Q: The target is a LiaF-like C-terminal domain-containing protein from a termite gut metagenome: MVHSEVTFGAVKQIVVDPIFKGADIKTTFGSTLIDLRRTSLENPETYIDVESTFSSIELFVPNTWMVVSKANADFGGIDDKRFHSGFIEIDNSRKVIIRGKLVFSGLEIKN

The starting binder is a nanobody: QVQLQESGGGLVQAGGSLRLSCAASGSVSGILSTDWDRQAPGKQRELVATIYKDGGTEYADSVKGRFTISRDNAKNTVYLQMNSLKPEDTAVYYCNALHRITLGFNQVYWGQGTQVTVSS

Folding the sequences together gives this model.
Amino acid sequence: MVHSEVTFGAVKQIVVDPIFKGADIKTTFGSTLIDLRRTSLENPETYIDVESTFSSIELFVPNTWMVVSKANADFGGIDDKRFHSGFIEIDNSRKVIIRGKLVFSGLEIKN
Amino acid sequence: QVQLQESGGGLVQAGGSLRLSCAASGSVSGILSTDWDRQAPGKQRELVATIYKDGGTEYADSVKGRFTISRDNAKNTVYLQMNSLKPEDTAVYYCNALHRITLGFNQVYWGQGTQVTVSS
Repeated sequence: MVHSEVTFGAVKQIVVDPIFKGADIKTTFGSTLIDLRRTSLENPETYIDVESTFSSIELFVPNTWMVVSKANADFGGIDDKRFHSGFIEIDNSRKVIIRGKLVFSGLEIKN
Repeated sequence: QVQLQESGGGLVQAGGSLRLSCAASGSVSGILSTDWDRQAPGKQRELVATIYKDGGTEYADSVKGRFTISRDNAKNTVYLQMNSLKPEDTAVYYCNALHRITLGFNQVYWGQGTQVTVSS
């Protein structure tokens, strides 16, 4: 389980655990970068809980992972900028679910 | 973007019926499924019923046989017909839609909810 909290700063975390068990991200007037490209999913649903205010969040996520957003955004949002070709097969059996709230905040998904 | 507007809630006596509506506007062709959820005071939100783009449906065990989810494609509206209502069905009912944004990324859009109160 990844925990990240920052106020007036920047955090970068590379997750190397064999299995990603979820994340709890709280960012206020700052930035957070979480890199998930070296971990894997085991459960059908894995949650990323976000509380972000006047902040930016970057998630580096394998382009084979299905991401579903259930987050609420006020003056901001989530943008998936992962590079896909027509040959990429998405694994719908294991999803990452983003929950929480973004206020004047952006979250970008990259690979 | 998809906007969802619920209606049809209210006060009803036990044994009665209500029909909830969830009208969708915006990019409705991208909707993969629509759910009705409910949340009673002091309880966790729970899934009530789902209708998929292909017309398939699923129900929570607590409402099976009493509630029916349906869709009118001409009106972009999903309905929840609630029959044989019980006091334990009292909750705020929310519709939400799962919408494909791009390959590998889906977004859930939420309605604001409609109150259903079942008196004994």

Where do they meet?

A: Every structure and binding outcome here comes from computation rather than experiment. Numbering is sequential along each chain, with no antibody scheme.

The binder's CDR3 loop runs alongside a target strand, with G104, N106 and V108 making backbone hydrogen bonds along target V67 to S69. Binder F105 rests against target V67, S69, I78, D80 and I109, binder L103 against target H84 and I90, and binder Q107 hydrogen-bonds to target S69.

Q: Is it true that the binder variant with T102->K, L103->D and F105->M binds more poorly than the start?

A: Yes, it is predicted to bind far more poorly, with no reliable pose. Charge replaces the leucine beside target I90 and the F105 ring disappears, though no single mutation can be blamed.

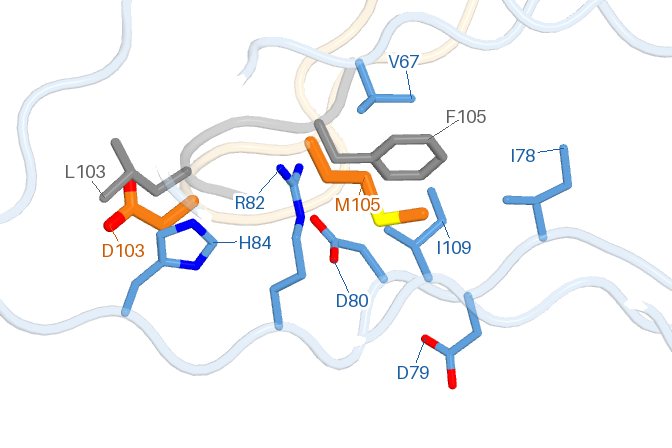
F105->M and L103->D are overlaid on the starting pose near target V67 and H84, with old side chains gray, new ones orange and target residues blue. Only one of the repeated predictions is pictured each time, with dashes for its possible hydrogen bonds; the description keeps to bonds found in a majority of the models.

Q: Should Q107->Y be considered a downgrade?

A: Yes, a large predicted downgrade, leaving the binder's placement uncertain. The bulky ring probably cannot reproduce glutamine's hydrogen bonds to target S69.

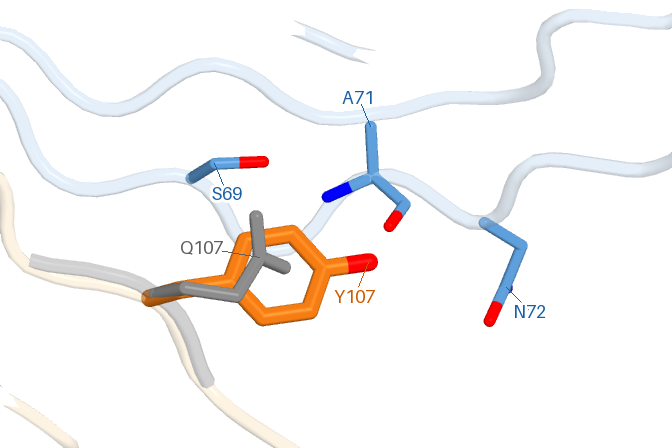
Q107->Y is overlaid on the starting pose near target S69, A71 and N72.

Q: Should L98->I, F105->R and N106->P together bind worse?

A: Yes, far worse in the model, which finds no dependable pose. Proline lacks the backbone NH used in strand pairing, and arginine brings charge to a largely nonpolar patch, so either could be responsible.

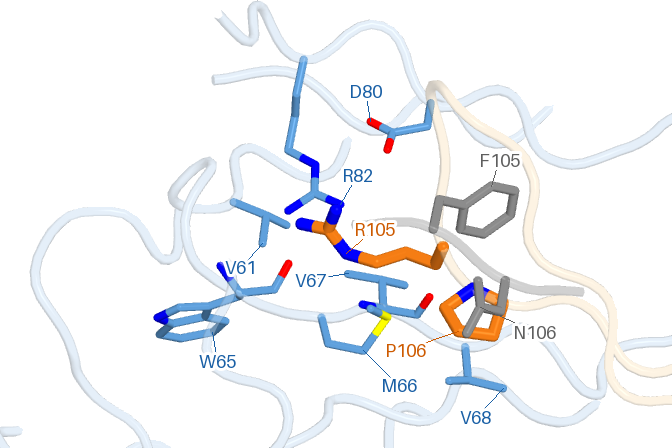
F105->R and N106->P are overlaid on the starting pose near target V67 and D80.

Q: Does the variant with L103->D, F105->N and N106->W bind more poorly?

A: Yes, predicted binding falls sharply, and no convincing complex forms. Two hydrophobic side chains become short and polar, plausibly giving up the packing around target I90 and I109.

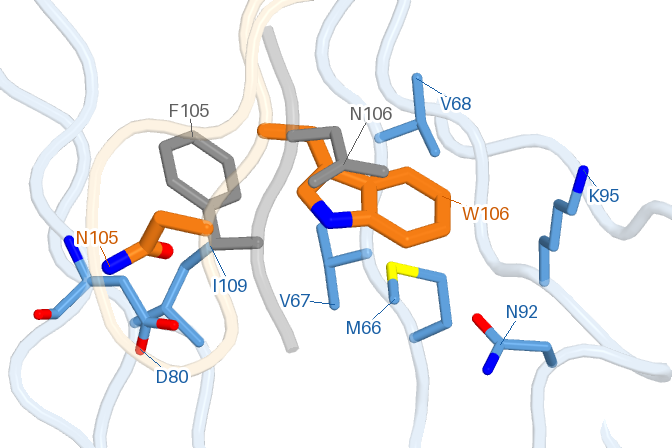
N106->W and F105->N are overlaid on the starting pose near target M66 and V67.

Q: Is combining L103->Q, F105->Y and V108->L a downgrade?

A: Yes, a large one by prediction, without a trustworthy pose. All three positions supply packing, including V108 against target K70, so the cause cannot be separated.

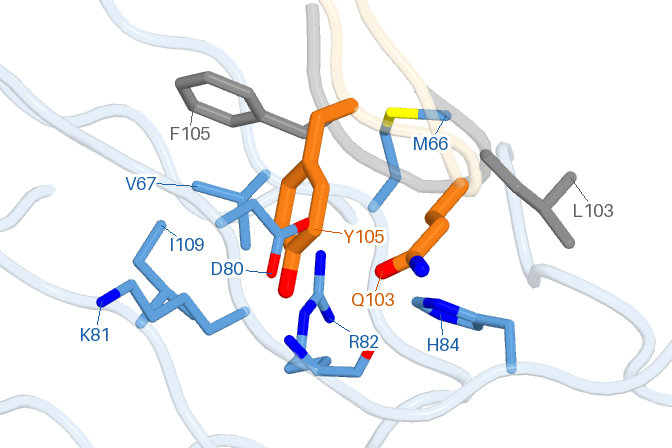
F105->Y and L103->Q are overlaid on the starting pose near target D80 and H84.

Q: Should we expect worse binding from L103->F, F105->W and Q107->E?

A: Yes, much worse is expected, and the pose is unresolved. Larger rings may crowd the site, while glutamate cannot donate a side-chain hydrogen bond to target S69.

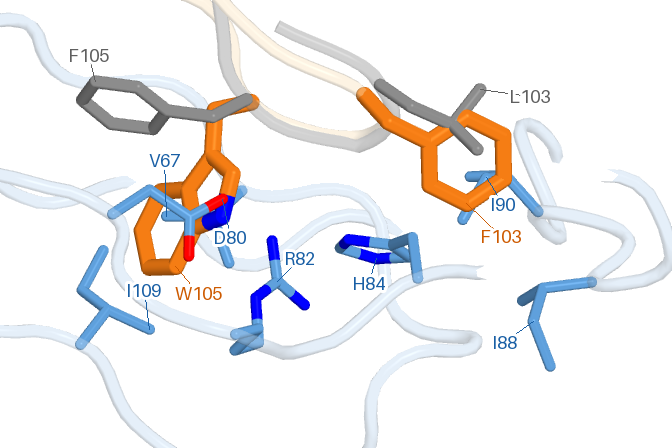
F105->W and L103->F are overlaid on the starting pose near target V67 and I90.

Q: Does F105->Q alone weaken binding?

A: Yes, greatly, according to the prediction, which cannot place the binder reliably. This isolates F105 and suggests that a flexible amide is a poor substitute for its ring against target V67, I78 and I109.

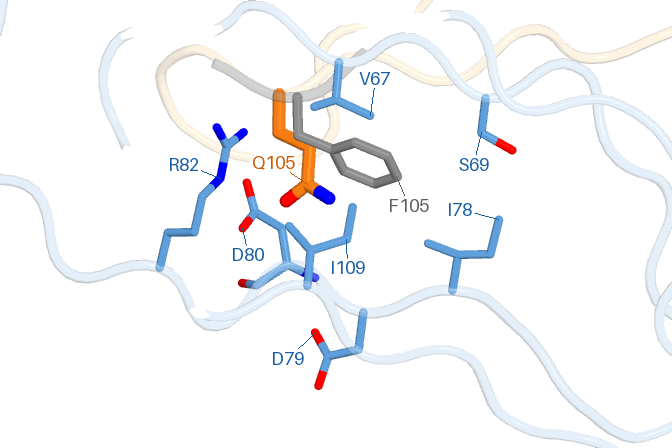
F105->Q is overlaid on the starting pose near target V67, I78 and I109.

Q: Would G104->T, F105->M and V108->I count as a downgrade?

A: Yes, a steep computed downgrade, with no settled pose. The G104 backbone bonds to target V67 and R82, where a branched side chain may not fit, but losing F105 could also explain it.

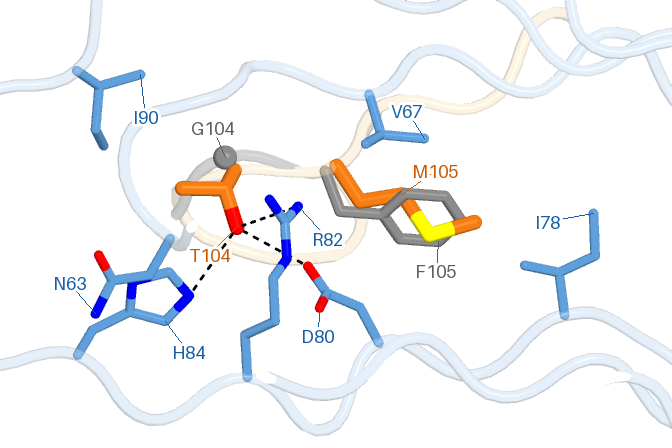
G104->T and F105->M are shown with target V67, I78 and R82.

Q: Should T102->V, L103->P and F105->Y bind worse?

A: Yes, far worse by prediction, and the arrangement is uncertain. Tyrosine's hydroxyl may sit badly where phenylalanine packs, though the other mutations confound that reading.

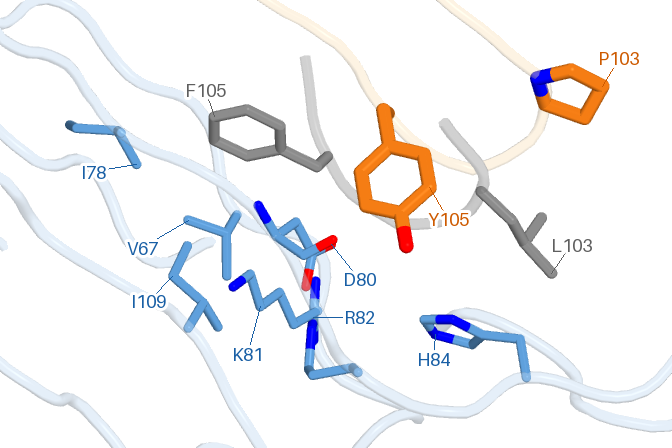
F105->Y and L103->P are overlaid on the starting pose near target I78 and H84.

Q: Is it true that L103->N binds more poorly?

A: Yes, the predicted loss is large, with no credible pose. The surface at target H84 and I90 seems to prefer a nonpolar partner to a small amide.

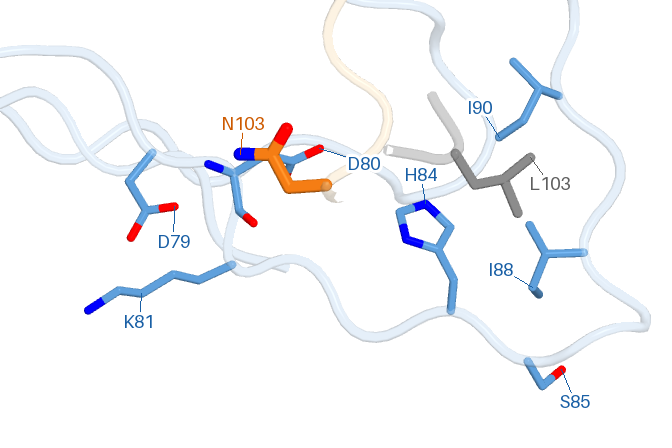
L103->N is overlaid on the starting pose near target H84 and I90.

Q: Is the variant with G56->S, L103->P and N106->R a downgrade?

A: No, a predicted upgrade, and it replaces the start as the working design. R106 keeps the backbone pairing, lays its long side chain against target M66 and V68, and hydrogen-bonds to target N92. P103 keeps contact with target H84 but gives up I90. Binder T102 gains hydrogen bonds to target D80 and H84, perhaps because proline stiffens the loop. Position 56, in CDR2, makes no lasting contact either way. The credit belongs to the set.

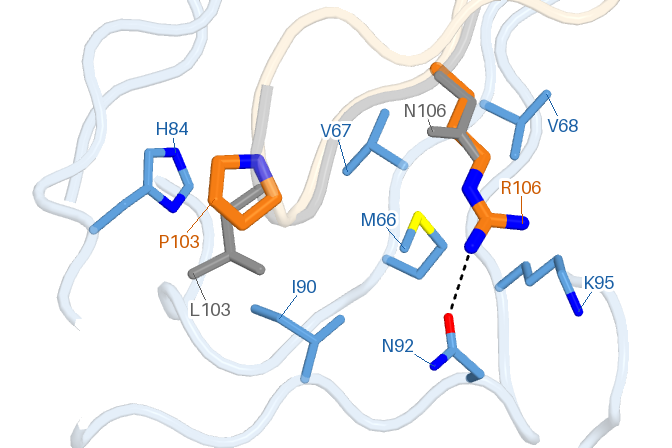
N106->R and L103->P are shown with target M66, V68, H84 and N92.

Q: Should adding L98->F, P103->V and V108->T make that working design bind worse?

A: Yes, modelled binding is far worse, and the pose shifts. F98 presses on target V68 and V103 still meets target H84. T108 bonds to the target S69 backbone but loses valine's packing against target K70, and binder T102 loses its hydrogen bonds.

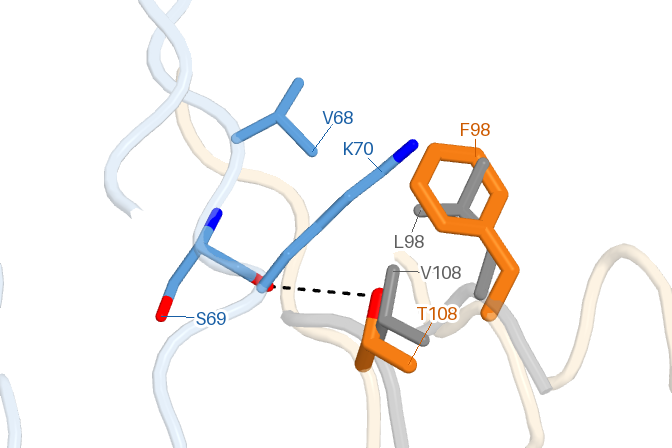
V108->T and L98->F are shown with target V68, S69 and K70.

Q: Do K53->R, P103->L and R106->N weaken binding?

A: Yes, predicted binding is weaker. L103 regains target I90 and adds a backbone bond to target H84, but binder T102 loses its hold on that histidine. N106 keeps only the strand pairing, and position 53 has no steady contact. This supports keeping P103 and R106 as a pair.

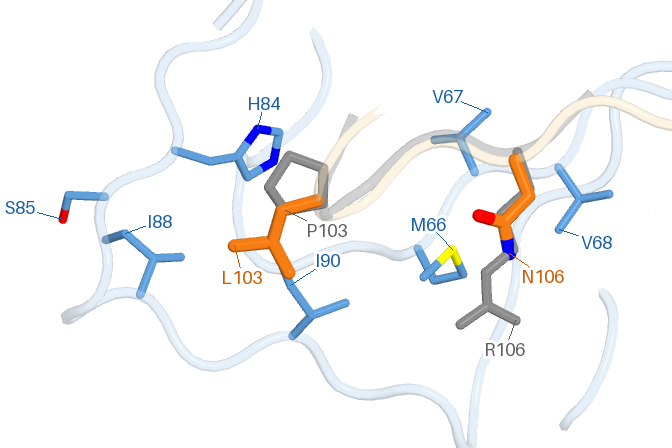
R106->N and P103->L are shown with target M66, V68, H84 and I90.

Q: Are R100->Q, P103->L and Q107->R together a downgrade?

A: Yes, a computed downgrade. Q100 only grazes target M66, and R107 trades the bonds to target S69 for one to the target I78 backbone. L103 reaches target I90, but binder T102 again loses target H84. Binder R106 also ends up near target K95, where like charges may repel.

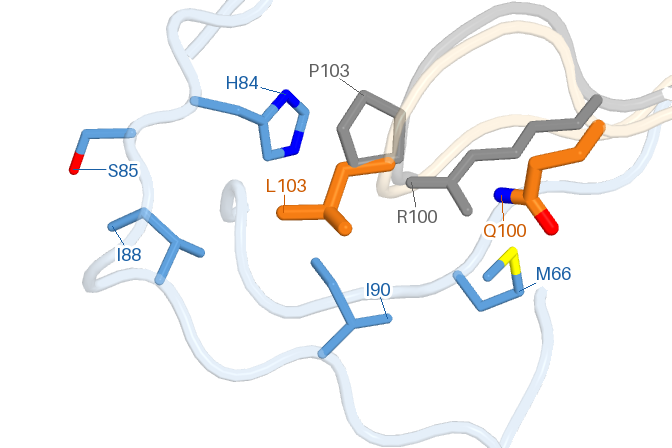
P103->L and R100->Q are shown with target M66, H84 and I90.

Q: Should D54->S bind worse than the working design?

A: No, it is expected to bind about the same, and the working design stays unchanged. Neither side chain at this CDR2 position makes a consistent target contact.

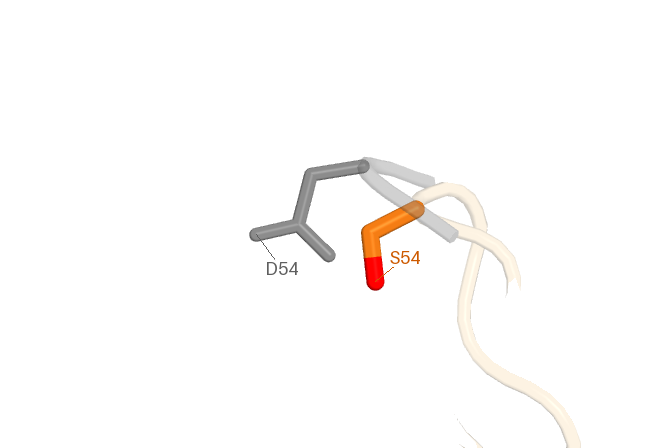
D54->S is shown with no target residue close enough to draw.

Q: Does L98->F alone bind more poorly?

A: Yes, far more poorly in the prediction. Leucine only brushes target V68, whereas phenylalanine packs against it, and binder W110 gains contact with target K70. These added contacts do not explain the loss, but this mutation may account for much of the earlier drop alongside P103->V and V108->T.

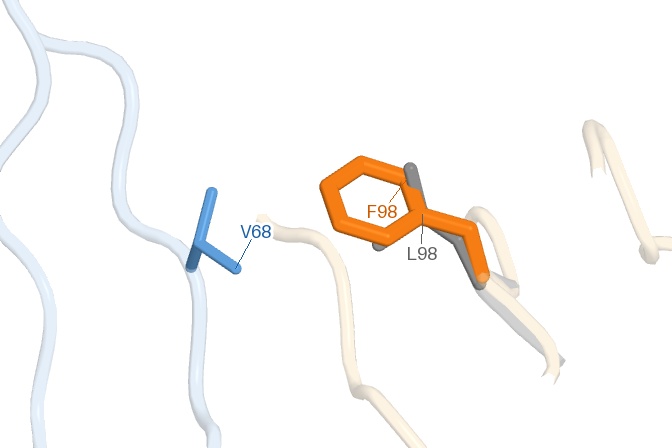
L98->F is shown with target V68.

Q: Should Q107->K be considered a downgrade?

A: Yes, a predicted downgrade. Lysine hardly reaches target S69, so glutamine's hydrogen bonds vanish, and binder T102 loses contacts with target D80 and H84. The neutral amide seems to suit this strand edge better than a long cation.

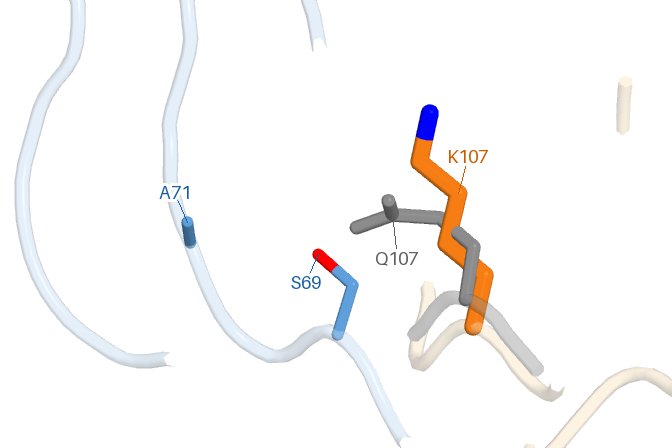
Q107->K is shown with target S69 and A71.

Q: Should H99->K bind worse?

A: No, it is predicted to bind better, and K99 joins the working design. Neither histidine nor lysine at this CDR3 position touches the target consistently, so the contacts leave the gain unexplained.

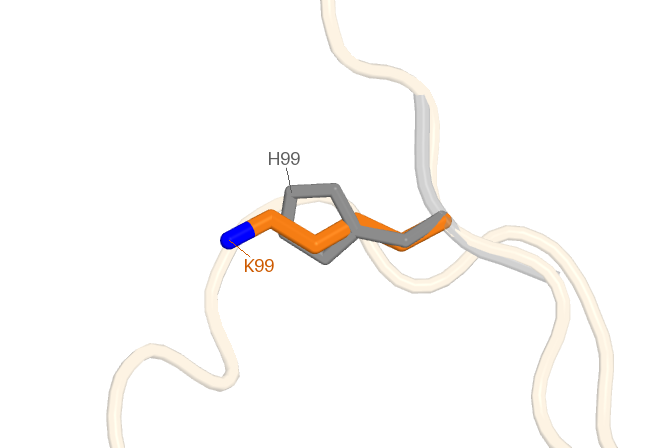
H99->K is shown with no target residue close enough to draw.

Q: Is it true that T102->Y, P103->K and V108->L weaken binding?

A: Yes, severely in the model, which gives no dependable pose. Larger side chains may disrupt the fit of T102 and P103 around target D80 and H84, or that of V108 against target K70.

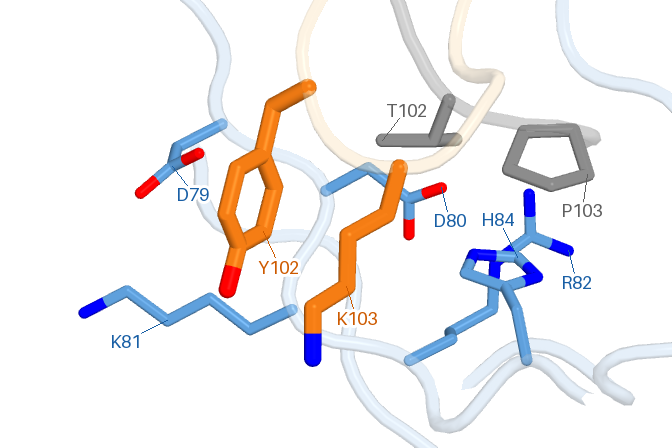
T102->Y and P103->K are overlaid on the working design's pose near target D80 and H84.

Q: Which design comes out best overall?

A: The one carrying G56->S, H99->K, L103->P and N106->R, which has a confidently modelled interface and is predicted to bind far better than the start: QVQLQESGGGLVQAGGSLRLSCAASGSVSGILSTDWDRQAPGKQRELVATIYKDGSTEYADSVKGRFTISRDNAKNTVYLQMNSLKPEDTAVYYCNALKRITPGFRQVYWGQGTQVTVSS

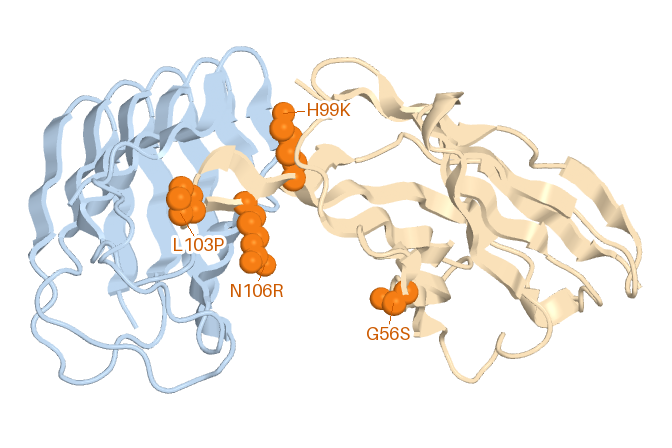
The whole final complex shows the target in pale blue, the binder in pale orange and side chains that differ from the start as orange spheres.

Q: What does this target want from a binder?

A: The predictions favor a CDR3 whose backbone pairs with the target strand at V67 to S69, with binder positions 102 to 108 carrying the interface. Single mutations support phenylalanine at 105 for the hydrophobic patch, glutamine at 107 for target S69, and a nonpolar residue at 103 beside target H84. The preferred combination puts proline at 103 and arginine at 106, the latter reaching target M66, V68 and N92. Threonine at 102 for hydrogen bonding, glycine at 104 and compact valine at 108 look worth keeping, though none is tested alone. Lysine at 99 helps for reasons the contacts do not reveal.

The predictions disfavor polar amides at 103 or 105, tyrosine or lysine at 107, and phenylalanine at 98, where extra contact comes with much weaker computed binding.